The target is the HTH HARE-type domain of the probable DNA-directed RNA polymerase subunit delta from Bacillus anthracis.

Target sequence: CSMIEVVHSVLGDKRQATTFNELVQEIAQVLGLSQEQVNAKIAQFYTDLNIDGRFINLGENRWGLRSW

Starting nanobody sequence: QVQLQESGGGLVQAGGSLRLSCTTSGRTDRLILLSWFRQAPGEEREFVGAIEISNGRTDYADSVKGRFTISRDNAKNTFYLQMNSLKTEDTAVYYCAALAYISDSSYDTYEYWGQGTQVTVSS

This is the structural model for those sequences.
């Protein structure tokens, strides 16, 4: 399961705006990532969120699904 | 905390080139990624591209691939967006944004934004 697909599932379940920090923490828990593994992936994850049309930046570091 | 200031915007003819600058100051030792965004009137803010601080890797939105390039100066406090083959649809306010860690002991982050610089591409 990719980090982007985990985020999509997490936001779908929460149905509320979620901070980037919260998303990273949830992904780390779901995928069992160490802090070192998170640090290695966080830049690409942020970029992937921005490119993917399913996600919307709501401001103040909060993210949601466009489908809401 | 990180401060960002964009400069270099202006009026340019379609087909022309322009280079934007983003100068960083403050706690710049924890930067993860420097990104460029743009927003035209009445539109959502659009991702343009980013450069990863640790390795210099760049990624771009499809709409600008091959035309725009992100780079960093030797002093490492200024980032550039080189815009070539400009089109009228590139007209927007361009923003730089920085993702940075907020402490040494966690992966908590914060995103800092500049004030924006206007780019106008005339036909």

All structures and binding outcomes here are predictions from a modelled interface, not measurements.

The first mutant is I32G+D59S. Binder I32, in CDR1, rests against target I42 and A43, and D59, in CDR2, against target T47. Per the model, the pair probably leaves affinity about the same, so the starting design remains the baseline. Both smaller residues only graze the target, but new packing of binder Y101 on target I42 and binder E111 on target N61 may compensate.

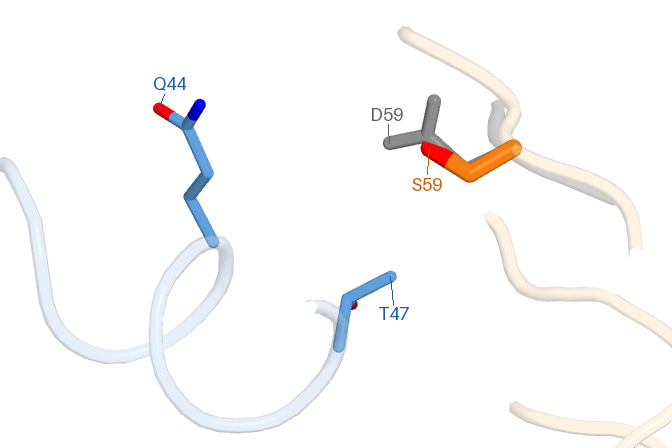
D59S is shown near target Q44 and T47, with the old side chain gray, the new one orange and target residues blue. Only one of the repeated predictions is pictured each time, with dashes for its possible hydrogen bonds; only those that persist from model to model count as bonds in the text.

Y101D+S105F alters CDR3, where Y101 hydrogen-bonds to target N39 and S105 brushes target Q35. This mutant's predicted affinity is lower than the baseline's. D101 finds no stable partner, while F105 remains marginal, so the loss at 101 is the likelier cause.

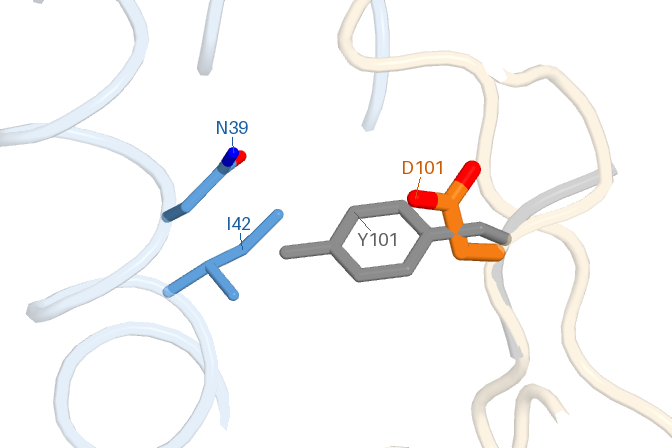
Y101D is shown near target N39 and I42.

L33Y+R57H replaces a CDR1 leucine lying against target Y46 and a CDR2 arginine hydrogen-bonded to target Q44. The change greatly decreases computed affinity. Y33 contacts target A43, Y46 and T47 and bonds to T47, but H57 loses its hold, and binder I32, Y101 and Y107 each give up a contact. The larger ring may shift the binder along the helix.

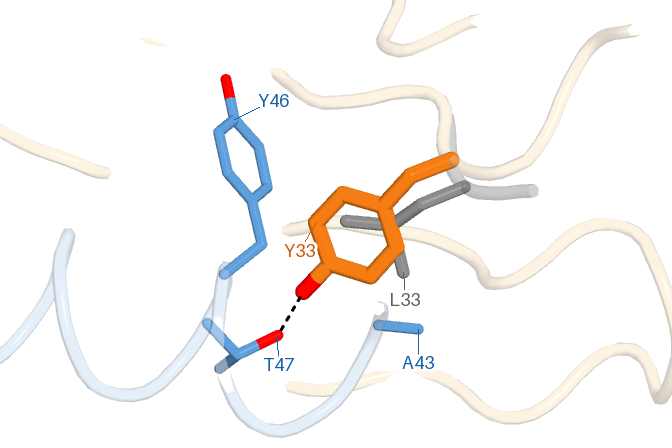
L33Y is shown against target A43, Y46 and T47.

Y101L+T109V exchanges two hydrogen-bonding CDR3 residues: Y101 bonds to target N39, and T109 to target N21 through both backbone and side chain. Put simply, the binder is predicted to stick more tightly, and this mutant becomes the baseline. L101 only skims N39, while V109 keeps the backbone bond and meets target F20 and I42. Added nonpolar contact may explain the gain, though neither replacement is tested alone.

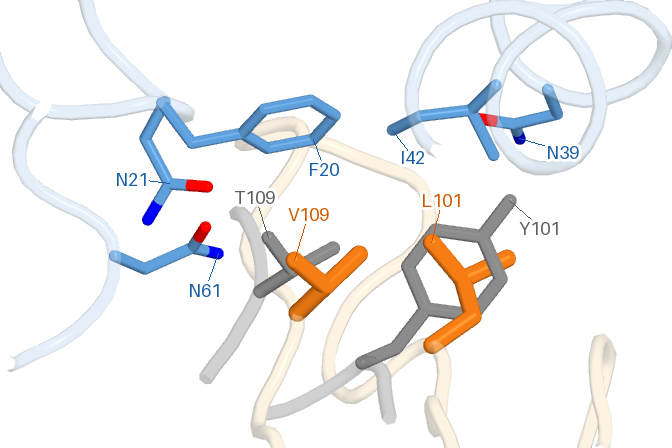
Y101L+T109V is shown with target F20, N21, N39 and I42.

In E52Q+V109T, the CDR2 glutamate being replaced touches target A43, and the valine touches target F20, N21 and I42. The model estimates that the pair boosts binding, and both are carried forward. Q52 keeps A43 and bonds to target Q44, while T109 keeps F20 and regains its side-chain bond to N21. Neutral polar groups seem to suit these target amides.

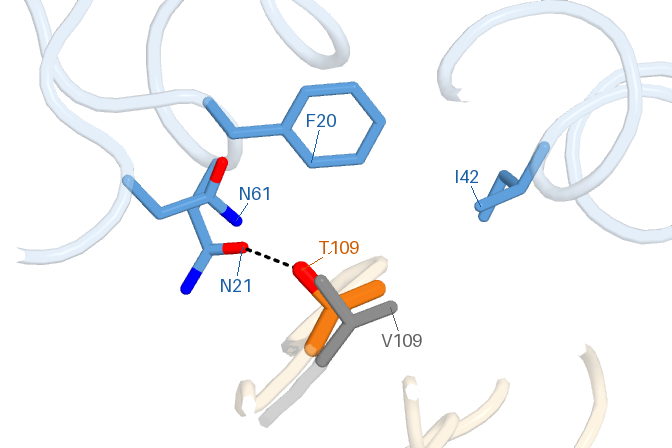
V109T is shown with target F20, N21, I42 and N61.

T109L+E111N changes that threonine and a CDR3 glutamate that hydrogen-bonds to target Y46, N57 and the N61 backbone. With both in place, the binder is predicted to fall far short of the baseline. L109 touches target F20 and I42 but has no hydroxyl for N21, and N111 keeps only the Y46 bond. Asparagine is probably too short to span the glutamate's network.

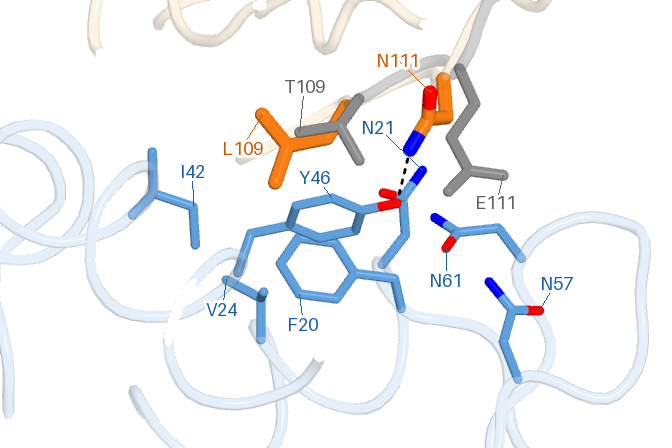
T109L+E111N is shown with target F20, N21, Y46, N57 and N61.

S35Y+D59Y puts tyrosines at CDR1 S35, which grazes target Y46, and at D59, which rests on target T47. Per the model, this probably lowers affinity sharply. Y35 bonds to Y46, and Y59 reaches target Q44, T47 and I51. However, binder F37 leaves target N50 and binder R57 loses its Q44 bond, suggesting that the rings displace existing contacts.

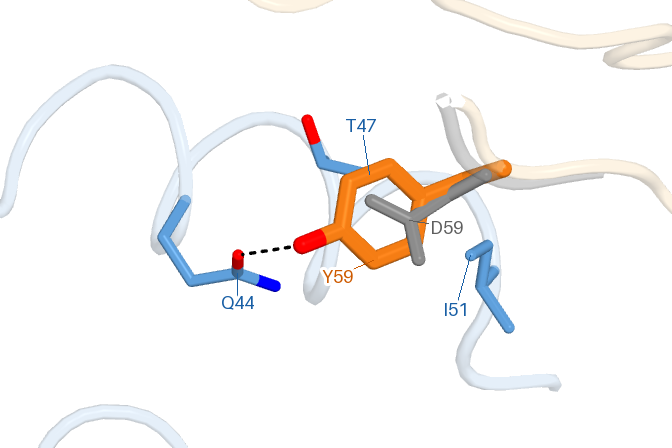
D59Y is shown against target Q44, T47 and I51.

D104H+S105I changes CDR3 where the D104 backbone bonds to target N39 and S105 skims target Q35. The modelled affinity appears higher, making this mutant the baseline. H104 keeps the backbone bond and also packs against N39, while I105 stays peripheral. The extra packing, or the removal of a charge, may be responsible.

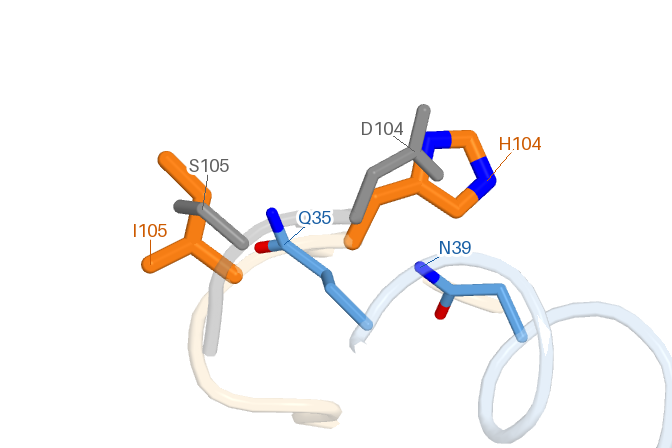
D104H+S105I is shown beside target Q35 and N39.

I105D+T109P replaces the isoleucine near target Q35 and the threonine, which in this baseline touches target F20 and bonds to target N61. The change greatly decreases predicted affinity. D105 has no lasting contact, and P109 retains only F20. Proline lacks both a hydroxyl and a backbone NH and may distort the loop, as binder H104, S106 and Y107 all lose contacts.

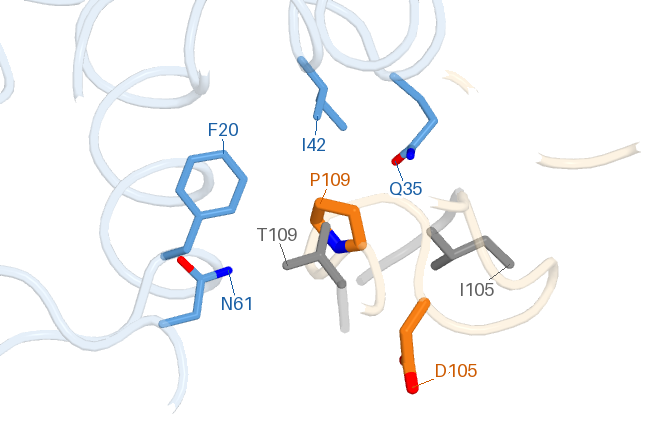
I105D+T109P is shown with target F20, Q35, I42 and N61.

L101N+S106G alters L101, now against target I42, and CDR3 S106, whose backbone bonds to target Q25. The binder is expected to stick less tightly. N101 bonds to target N39 instead of covering I42, and G106 loses the Q25 bond. One new polar contact apparently cannot repay lost packing and a more flexible loop.

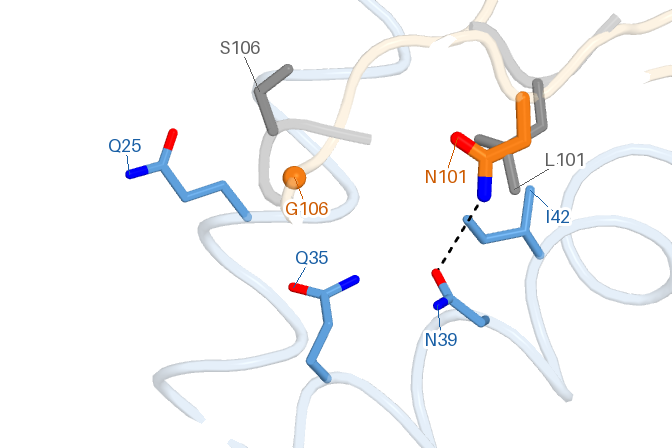
L101N+S106G is shown with target Q25, Q35, N39 and I42.

S106G+T109V replaces the serine bonded to target Q25 and the threonine bonded to target N61. The model estimates that binding diminishes. V109 still touches target F20, but both bonds disappear, a plausible cause. Valine also featured in an earlier improvement, so its own effect is uncertain.

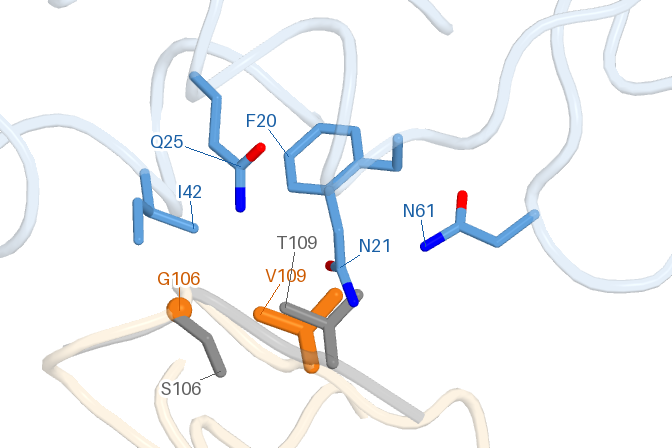
S106G+T109V is shown with target F20, N21, Q25 and N61.

I32M+L33G changes CDR1, where I32 covers target I42 and A43, and L33 covers target A43 and Y46. With these replacements, the binder underperforms the baseline in the model. M32 holds only I42, and G33 scarcely reaches A43. Removing the leucine side chain probably leaves a gap over this nonpolar patch.

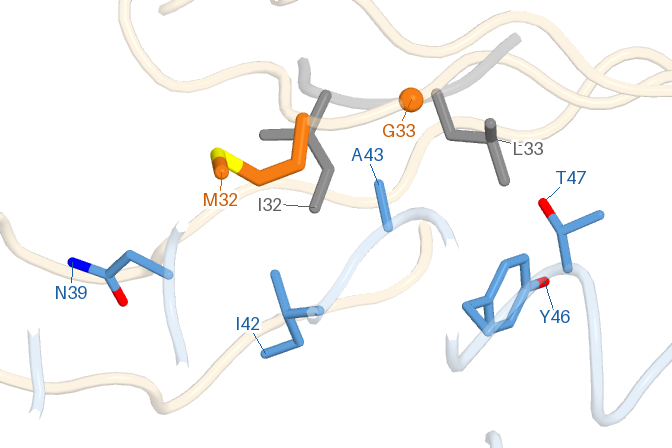
I32M+L33G is shown against target I42, A43 and Y46.

Q52N+D59L changes the CDR2 residues resting on target A43 and T47, respectively. Per the model, affinity probably drops steeply. The shorter N52 hardly reaches A43, and L59 contacts target I51 instead of T47. Several CDR3 hydrogen bonds also change, suggesting that the binder sits differently.

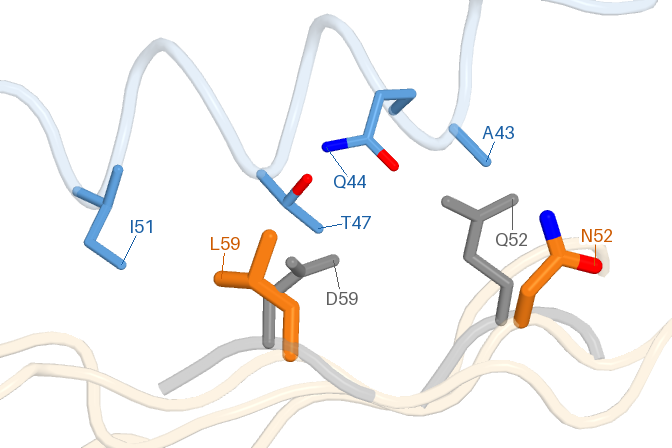
Q52N+D59L is shown with target A43, Q44, T47 and I51.

L33F+T109M enlarges L33, which lies against target A43 and Y46, and T109, which contacts target F20 and N61. Predicted affinity appears far lower than the baseline's. The model cannot place this binder reliably, so no contacts are available to explain the result.

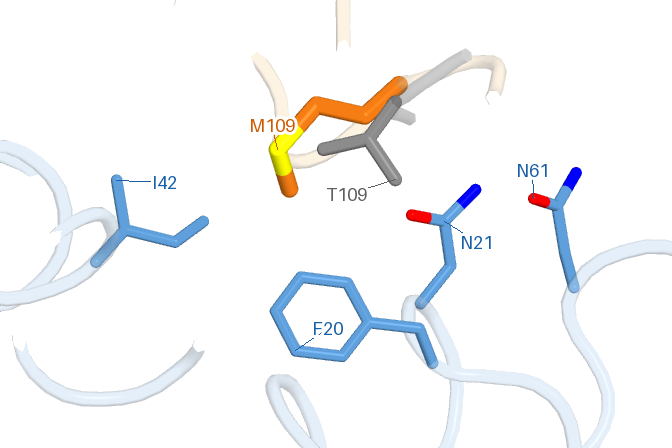
T109M is shown with target F20, N21, I42 and N61.

L33I+Y107P replaces the same leucine and CDR3 Y107, which spreads across target V24, Q25, Q35, V38, N39 and I42. The change decreases computed affinity. I33 keeps the leucine's partners, whereas P107 reaches only V24 and Q25. Losing the ring that bridges two target helices is the likelier cause.

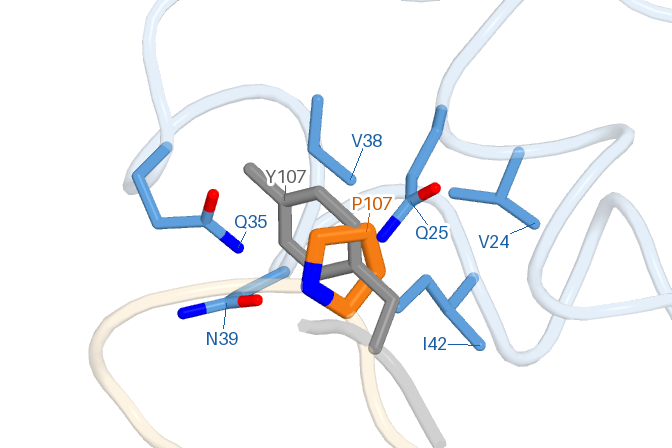
Y107P is shown with target V24, Q25, Q35, V38, N39 and I42.

T109M+E111Y replaces the threonine at target F20 and N61 and the glutamate bonded to target Y46, N57 and N61. The binder is predicted to stick much less tightly. M109 touches target F20, N21, V24 and I42, but Y111 merely leans on Y46. Broader packing seems a poor substitute for the lost hydrogen bonds.

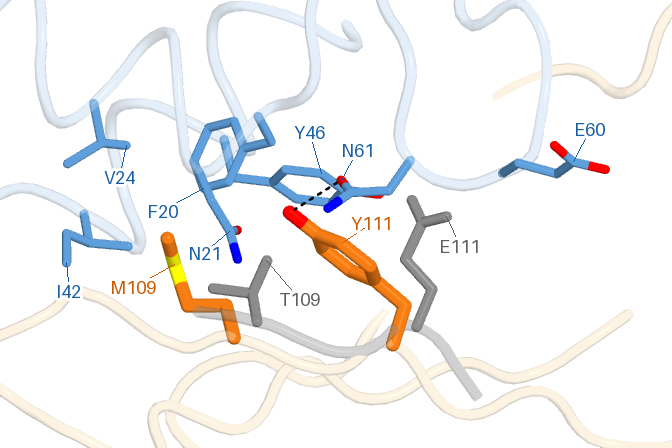
T109M+E111Y is shown with target F20, V24, I42, Y46 and N61.

I32L+L101V changes two residues that meet target I42, with I32 also touching target A43. The model estimates weaker binding. L32 only grazes both partners, V101 makes no stable contact, and binder H104 lets go of target N39. Shape and reach appear to matter even among similar nonpolar side chains.

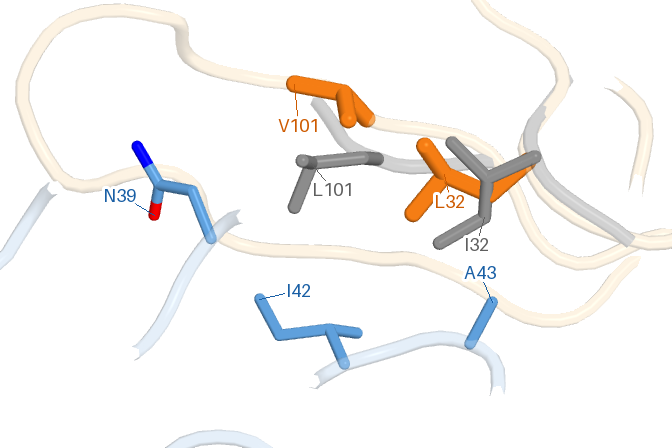
I32L+L101V is shown with target N39, I42 and A43.

The best design overall carries E52Q+Y101L+D104H+S105I and is predicted to bind far better than the start, with a confidently modelled interface.

Final sequence: QVQLQESGGGLVQAGGSLRLSCTTSGRTDRLILLSWFRQAPGEEREFVGAIQISNGRTDYADSVKGRFTISRDNAKNTFYLQMNSLKTEDTAVYYCAALALISHISYDTYEYWGQGTQVTVSS

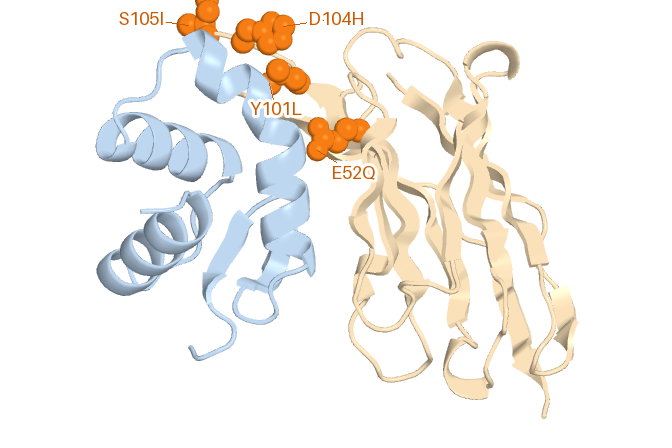
The final complex shows the target in pale blue and the binder in pale orange, with side chains that differ from the start as orange spheres.

The predictions favor a binder that covers target I42, A43 and Y46 with well-fitted aliphatic side chains: I32, L33, L99 and L101. In CDR3 they favor an aromatic ring at 107 between the helices, a small polar threonine at 109 beside target F20, and a glutamate at 111 that reaches target Y46, N57 and N61. Binder H104 and S106 add backbone bonds to target N39 and Q25, while binder Q52 and D59 rest on target A43 and T47. In the framework, F37 and F47 cover target N50 and I51, and binder E44 forms a salt bridge with target R66, though these positions go untested.

Because the replacements come in pairs, individual effects remain inferences. With that caution, the predictions argue against aromatic bulk at binder positions 33, 35 and 59, short or polar substitutes for L101, glycine or proline in place of the CDR3 contact residues, large side chains at 109, and trading the hydrogen bonds of E111 for packing alone.